Minibinder design against Spiribacter CcmA

A lone lysine, between three valines and a leucine, marked the binding site on CcmA, a cell shape determination protein from Spiribacter. The starting 91-residue minibinder paired its strand 6 with that stretch and its strand 1 with an earlier one. All structures and effects here were computed, and none was measured.

Target sequence, possibly a single domain: MTSMNESEPGALTVGDGVVVKLASQLVVPGDIELEGEIVGDVQCKDIHIGPNGKLTGSLSAARLVVEGEISSEVAAESVILRESSRAVGIIEYGSIQIEAGAQIEAKLTEASSAPVPDAISH

Starting binder: GKALKLEIKKDGDKILLIFSYSEDDKYGNKYIYEYPIGKPEMPVKEVEDYEGNPLIIAAIILEDGTVILAKDPNKTEEEAKKIIEEFLKKQ

Co-folded model of the target and the binder:
């Protein structure tokens, strides 16, 4: 009998040397550990693209940590691009941390909730 | 509670789909399905998420080991297979 408290959400691990192509959007309620390659559209909570990992397509996540490659249209609340990483595409972030050595060829855009300026109300 | 954890890995000439629950990992409870590379198959699995709802995982493993995956809790097995077949026609 497991606890009546909250359990961890479901998760996905894709190992080195595996190529996964998504025929439909992949929604993982929890975390993804990616050491292989995913091609397609992904939504998850936290995703870690390991040093051998690669994601191509689109990503919607709470937290993205990249050691490998990401070539995607990304929307994430928090992004960390590690020293070994390579980023291509478009990254829309709430916050971003970039380690020295990261190879950034992506357009980086701070996400906004389109605020209504106070000048309209004043 | 229990959370479904899926691992897709390559082990030699095989693709492994490994299913486990996060709370059960410390006890070694894993369900392992092996698919030889070079023999295309369309495995379809119905599993439960952490709330006990069915979760359909439909896959085809191509001759070179590429996994074409559809994962959708709102689809039947037949619908998931059709999604993959339509995807392959658009390649």
């Amino acid at each position: 009998m497991t606890s009546m408290n909250e359990s961890e959400p479901g998760a996905l691990t894709v190992g080195d040397g595996v190529v996964v192509k998504l025929a439909s959007q992949l929604v993982v309620p929890g975390d993804i550990e990616l050491e292989g390659e995913i091609v397609g559209d992904v939504q998850c909570k936290d995703i870690h693209i390991g040093p051998n990992g690669k994601l191509t397509g689109s990503l919607s996540a709470a937290r993205l940590v990249v050691e490998g490659e990401i070539s995607s249209e990304v929307a994430a609340e928090s992004v960390i691009l590690r020293e070994s990483s390579r980023a291509v595409g478009i990254i829309e972030y709430g916050s971003i941390q970039i380690e020295a050595g990261a190879q950034i060829e992506a357009k980086l855009t701070e996400a906004s909730s389109a605020p209504v300026p106070d000048a309209i109300s004043h | 509670g229990k959370a479904l954890k899926l691992e897709i890995k390559k082990d030699g000439d095989k693709i492994l789909l490994i299913f486990s629950y996060s709370e059960d990992d410390k006890y070694g409870n894993k369900y392992i399905y092996e698919y030889p590379i070079g023999k295309p198959e369309m495995p379809v699995k119905e599993v439960e998420d952490y709330e006990g709802n069915p979760l359909i995982i439909a896959a085809i493993i191509l001759e070179d080991g590429t996994v074409i995956l559809a994962k959708d809790p709102n689809k039947t097995e037949e619908e998931a297979k059709k999604i993959i077949e339509e995807f392959l026609k658009k390649q």

Each step was made on the working design, the best up to that point, and compared with it. Swapped residues belong to the binder, and the residues they touch to the target.

Step 1. E7P replaced a strand 1 glutamate that rested against Thr13. The predicted effect was weaker binding. Proline only grazed Thr13, although binder Lys10 and Tyr50 gained contacts with Gly17 and Pro29. Lacking a backbone NH and restricted in shape, proline probably suited this paired strand poorly.

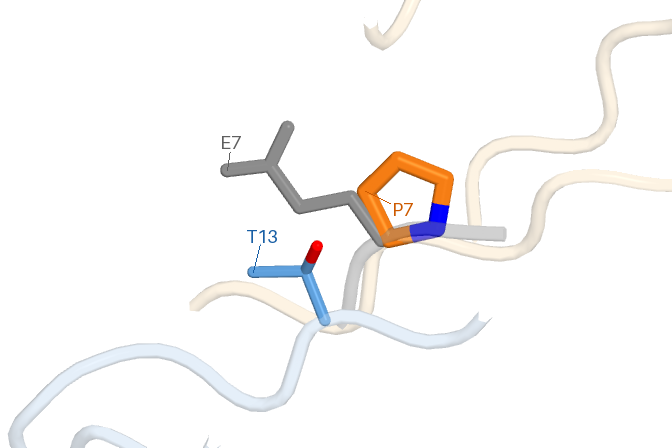
E7P beside target Thr13, with the old side chain in gray, the new one in orange and target residues in blue. In every panel, a dashed line is a polar contact in that particular model; the description keeps to bonds found in a majority of the models.

Step 2. L69Q and F87Q came together. Leu69, in strand 6, lay against Val20 and Leu22 and made backbone hydrogen bonds to Lys21 and Ala23; Phe87, in the helix, covered Lys21, Leu22 and Ala23. The pair was predicted to impair binding severely. No reliable complex was modelled. Two polar amides may have been poor cover for this greasy patch, though neither swap could be blamed alone.

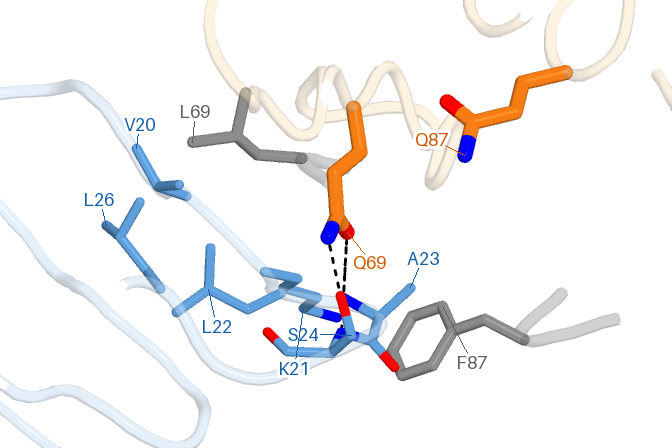
L69Q and F87Q with target Val20 through Ser24 and Leu26.

Step 3. A3K and I8H both altered strand 1. Ala3 touched Glu8 and Pro9, while Ile8 sat against Leu12 and Val18 and bonded through its backbone to Thr13 and Gly15. The pair was predicted to be strongly affinity-reducing. The binder's placement became uncertain. A polar ring may have fitted badly among aliphatic neighbours, but the lysine could also have contributed.

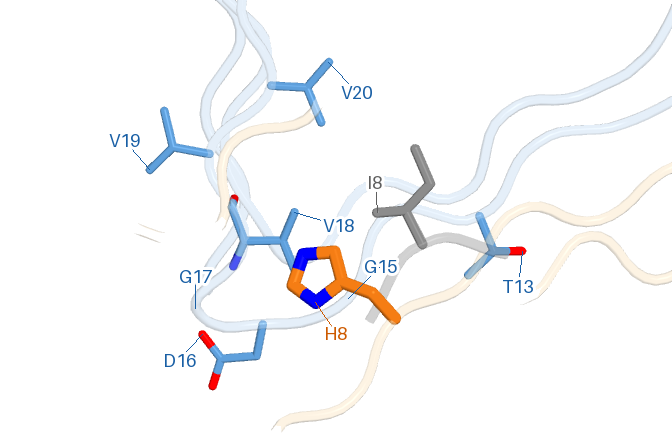
I8H laid onto the earlier design's pose, near target Thr13 and Gly15 through Val20.

Step 4. L69S alone shortened the side chain that met Val20 and Leu22. Upon this swap, the complex was predicted to form less readily. Serine kept both backbone bonds but lost the side-chain contacts, and binder Ile68 came away from Lys21. Leucine's nonpolar bulk apparently added something beyond strand pairing, consistent with step 2.

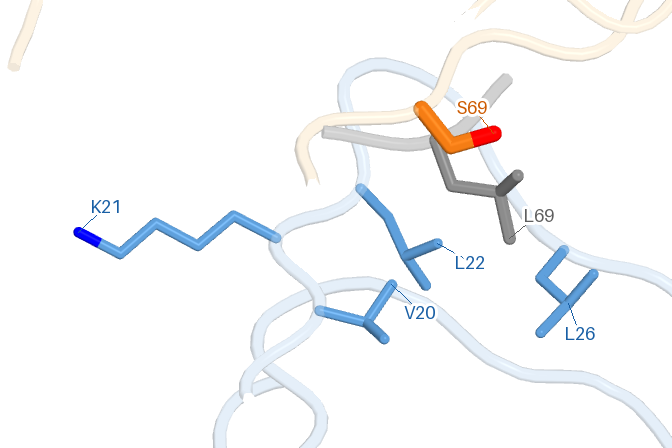
L69S with target Val20, Lys21, Leu22 and Leu26.

Step 5. V67W and F87W introduced two tryptophans. Val67 touched Val20 and made backbone bonds to Val19 and Lys21, and Phe87 lay over Lys21 through Ala23. For this variant, expected binding was far weaker than the working design's. No dependable arrangement emerged, perhaps because one or both large rings crowded the site.

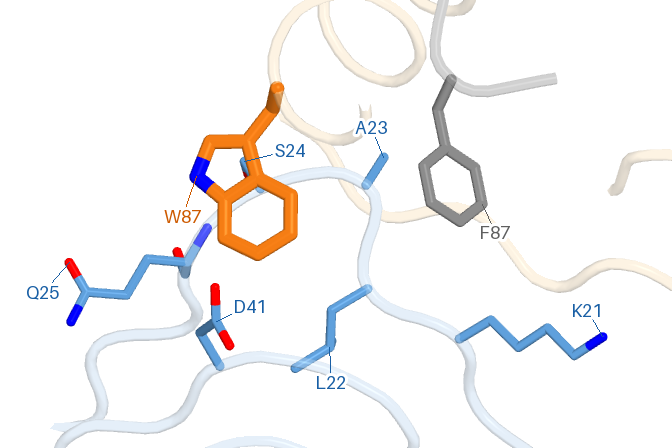
F87W laid onto the earlier design's pose, near target Lys21 through Gln25 and Asp41.

Step 6. I8T changed the residue against Leu12 and Val18, and I84M a helix residue that only brushed Ala23. Engineered into the working design, they loosened predicted binding. Thr8 kept its backbone bonds but lost both nonpolar contacts, and binder Ile68 left Lys21. Met84 remained marginal, so the smaller, more polar threonine was the likelier cause.

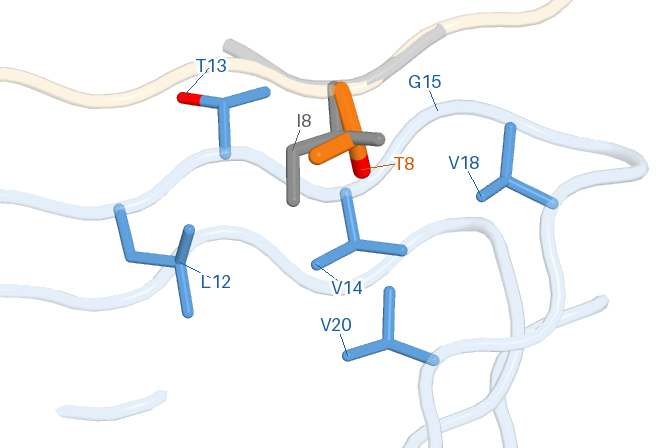
I8T with target Leu12 through Gly15, Val18 and Val20.

Step 7. L4Y changed a strand 1 residue with a backbone bond to Ala11, and A70V a strand 6 residue in faint contact with Ala23 and Ser24. The predicted effect was stronger binding, and both swaps were carried forward. Tyr4 bonded through its backbone to Gly10 as well as Ala11, and binder Lys5 settled against Ala11. Val70 stayed peripheral, and binder Phe87 lost Leu22. Longer strand pairing may have helped, though the swaps were not separated.

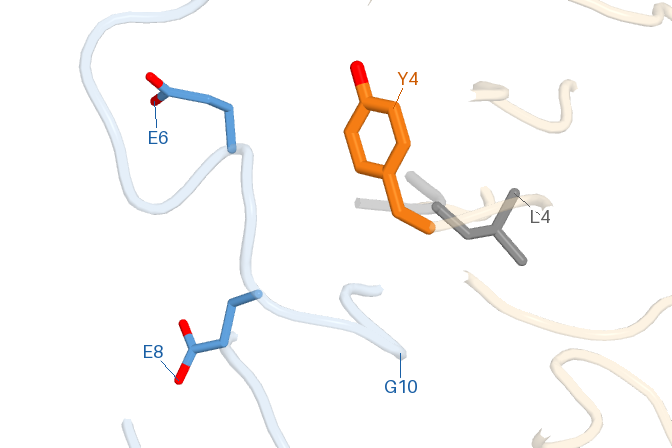
L4Y with target Glu6, Glu8 and Gly10.

Step 8. V67I added one carbon to the residue that touched Val20 and paired with Val19 and Lys21. It was expected to impair binding. Isoleucine kept all these contacts and binder Phe87 regained Leu22, so the contacts did not explain the result.

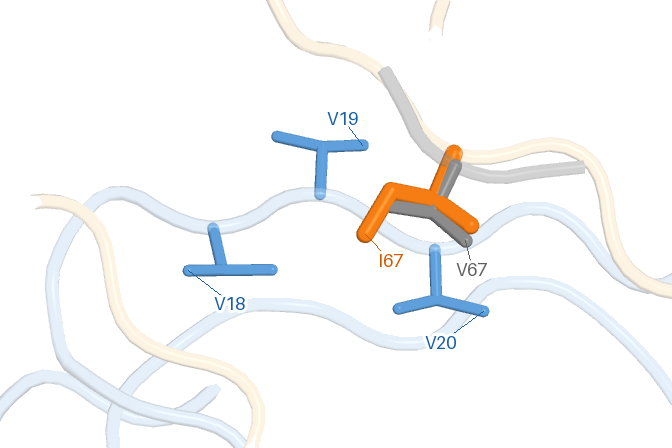
V67I with target Val18, Val19 and Val20.

Step 9. E51I replaced a loop glutamate with no lasting target contact, and L55Y a strand 5 leucine that lay against Gly10. The predicted annotation was strongly affinity-reducing. The binder could not be placed reliably. Tyrosine may have been too large beside Gly10, or the loop may have suffered from losing a charge.

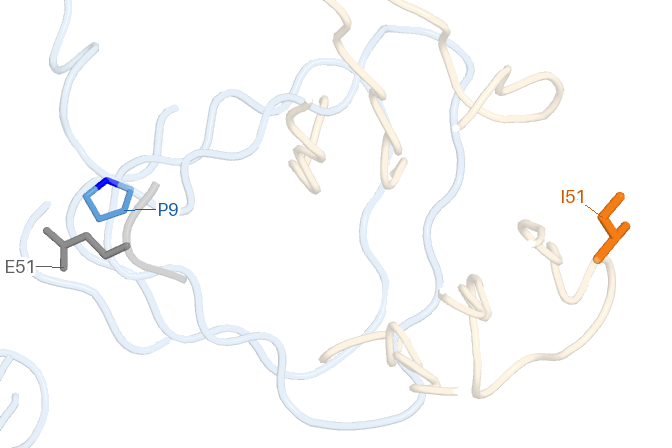
E51I laid onto the earlier design's pose, near target Pro9.

Step 10. K5V replaced the strand 1 lysine resting on Ala11. Upon this swap, the modelled complex formed less readily. Valine hardly reached Ala11. Although valine generally favours strands, lysine's longer, flexible chain seemed better able to make this contact.

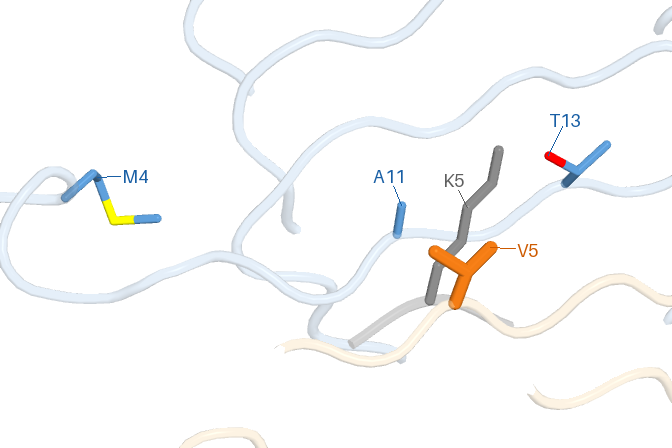
K5V with target Met4, Ala11 and Thr13.

Step 11. V70S changed the residue skimming Ala23 and Ser24, and F87I the ring lying on Lys21 and Ala23. For this variant, expected binding was far weaker than the working design's. Ser70 still skimmed the same residues, but Ile87 held no stable contact. Binder Lys5, Thr66 and Ile68 lost Ala11, Val19 and Lys21 respectively, while binder Lys2 gained a backbone bond to Glu8. Losing the broad aromatic face plausibly mattered, though serine could also have weakened strand 6.

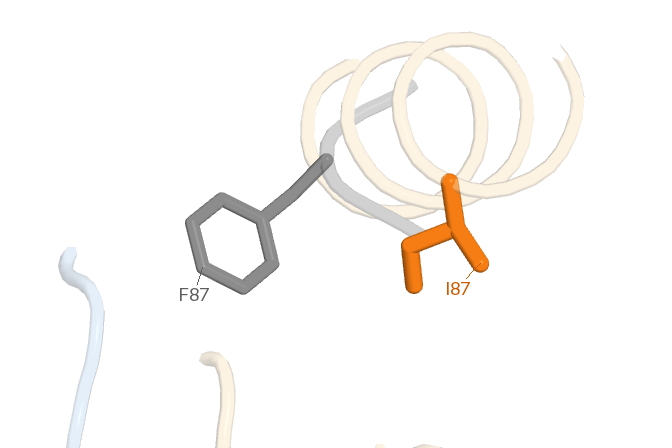
F87I, with the old binder laid onto the new pose and no target residue close enough to draw.

Step 12. K10R replaced a strand 1 lysine that lay against Gly17. Engineered into the working design, it loosened predicted binding. The binder shifted, and the backbone of Arg10 hydrogen-bonded to Glu110, far along the target chain. Keeping the positive charge was apparently not enough to keep the placement.

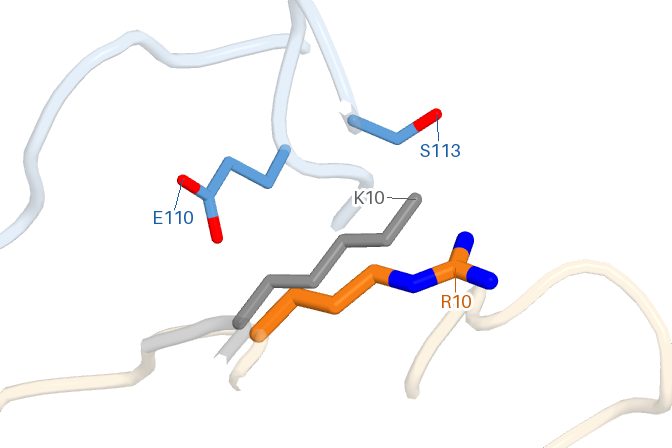
K10R, with the old binder laid onto the new pose, near target Glu110 and Ser113.

Step 13. I68V and D72E both altered strand 6, where Ile68 rested on Lys21 and Asp72 just reached Gln25. The computed effect was stronger binding, and both joined the working design. Val68 only brushed Lys21 and Ala23, while Glu72 formed a hydrogen bond to Ser24. Binder Phe87 regained Leu22, and binder Tyr4 lost its bond to Ala11. Glutamate's extra reach was a plausible source of the gain, though it was not tested alone.

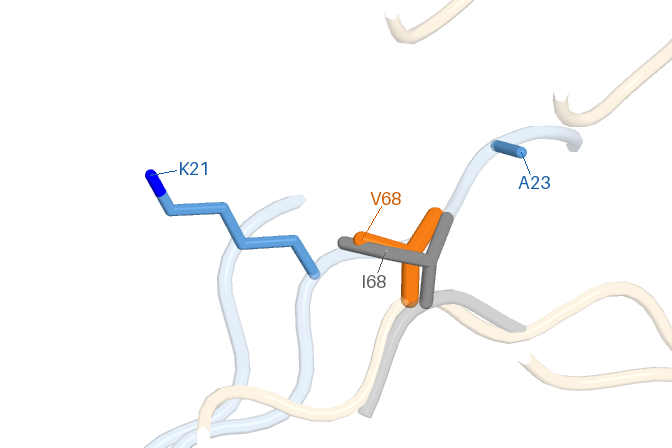
I68V with target Lys21 and Ala23.

Step 14. K5I replaced the lysine on Ala11, and I83V trimmed a helix residue touching Ala23. Together they were predicted to impair binding. Val83 kept its contact, while Ile5 met Leu12 instead of Ala11. As in step 10, a β-branched side chain may have served poorly at position 5, although the helix swap could have shared the cost.

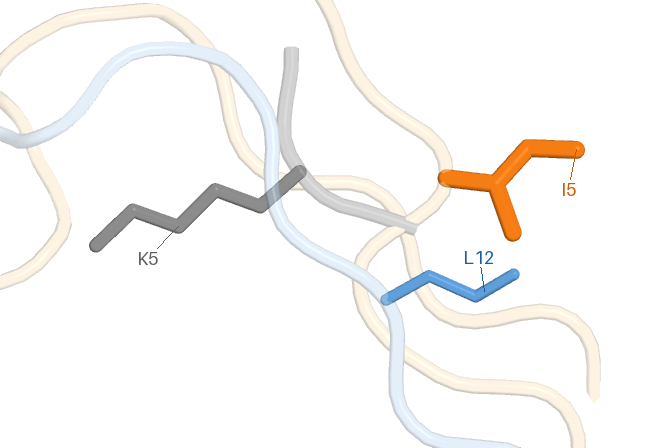
K5I, with the old binder laid onto the new pose, near target Leu12.

Step 15. P43I replaced a strand 4 proline that had no lasting contact with the target. The predicted annotation was affinity-enhancing, and the swap was kept. Ile43 made no stable contact either, but binder Tyr4 recovered its backbone bond to Ala11. The benefit was presumably indirect, since isoleucine restores a backbone NH and may have steadied the binder's own sheet.

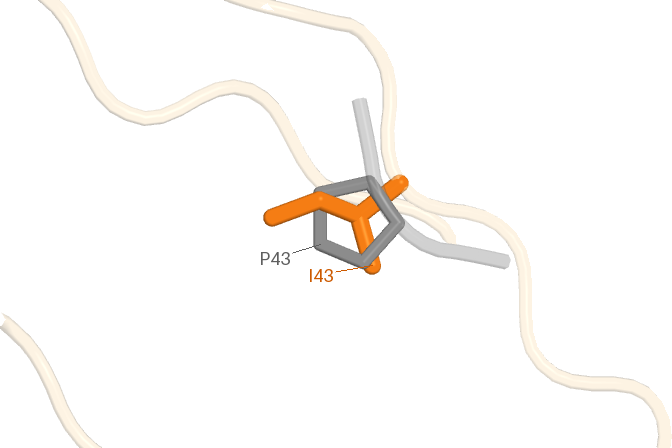
P43I, with no target residue close enough to draw.

Step 16. E72L replaced the glutamate hydrogen-bonded to Ser24. Upon this swap, the complex was predicted to form much less readily. Leucine, whose side chain cannot hydrogen-bond, found no lasting contact. This suggested that the target's polar loop favoured a polar partner long enough to reach it.

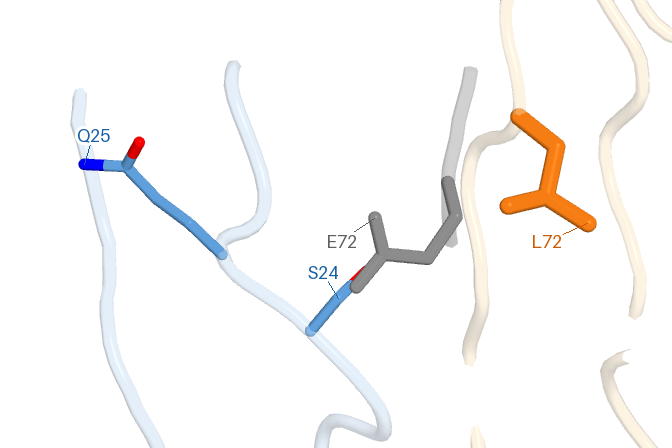
E72L with target Ser24 and Gln25.

Step 17. V67W enlarged the residue against Val20, and Q91Y changed the C-terminal glutamine, which grazed Lys21. For this variant, expected binding was far weaker than the working design's. Trp67 kept valine's contacts, and Tyr91 had no stable ones. Binder Tyr4 gained Glu8 and Pro9, and binder Lys71 formed a salt bridge to Glu8, but binder Ile8, Tyr50 and Phe87 lost Leu12, Pro9 and Leu22 respectively. Bulk at position 67 may have disturbed neighbouring packing, in keeping with steps 5 and 8, though Q91Y could have contributed.

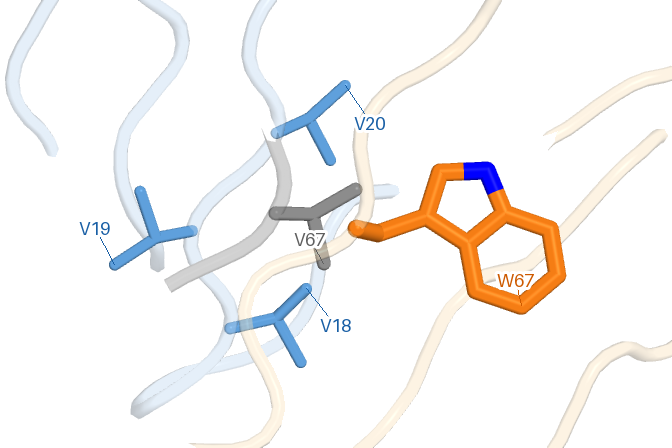
V67W with target Val18, Val19 and Val20.

The best design overall came from step 15 and carried L4Y, P43I, I68V, A70V and D72E. Its interface was modelled with confidence, and its predicted binding was far stronger than the starting design's.

Final binder: GKAYKLEIKKDGDKILLIFSYSEDDKYGNKYIYEYPIGKPEMIVKEVEDYEGNPLIIAAIILEDGTVVLVKEPNKTEEEAKKIIEEFLKKQ

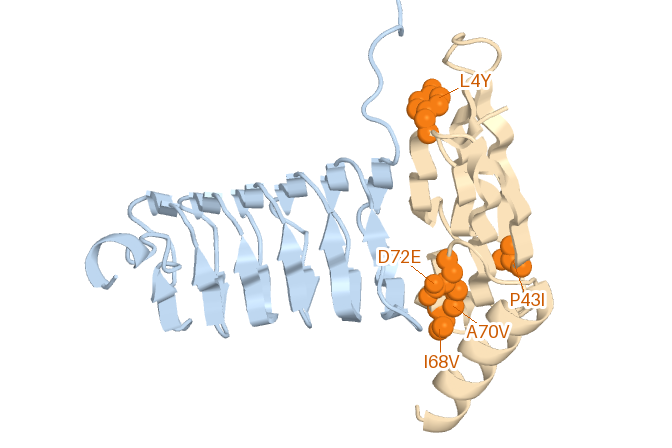
The whole final complex, with the target in pale blue, the binder in pale orange and side chains that differ from the start as orange spheres.

The predictions favoured a binder that paired with two target strands: binder positions 4, 6 and 8 along target Gly10 through Gly15, and positions 67 and 69 along target Val19 through Ala23. Nonpolar side chains backed these bonds, with Leu6 and Ile8 on target Leu12, a compact Val67 on Val20, and Leu69 on Val20 and Leu22. From the helix, Ile83 met target Ala23 and Phe87 covered Lys21 through Ala23. The preferences for Ile8 and Phe87 rested only on paired swaps.

Around this core, the predictions favoured long polar side chains: binder Lys5 at target Ala11, Lys10 at Gly17 and Glu72 at Ser24. Binder Tyr4 arrived with longer strand pairing, and Ile43 appeared to help from outside the interface. The changes to avoid were proline at binder position 7, β-branched residues at 5, polar ones at 8 or 69, arginine at 10, extra bulk at 67, leucine at 72 and, more tentatively, replacing the phenylalanine at 87.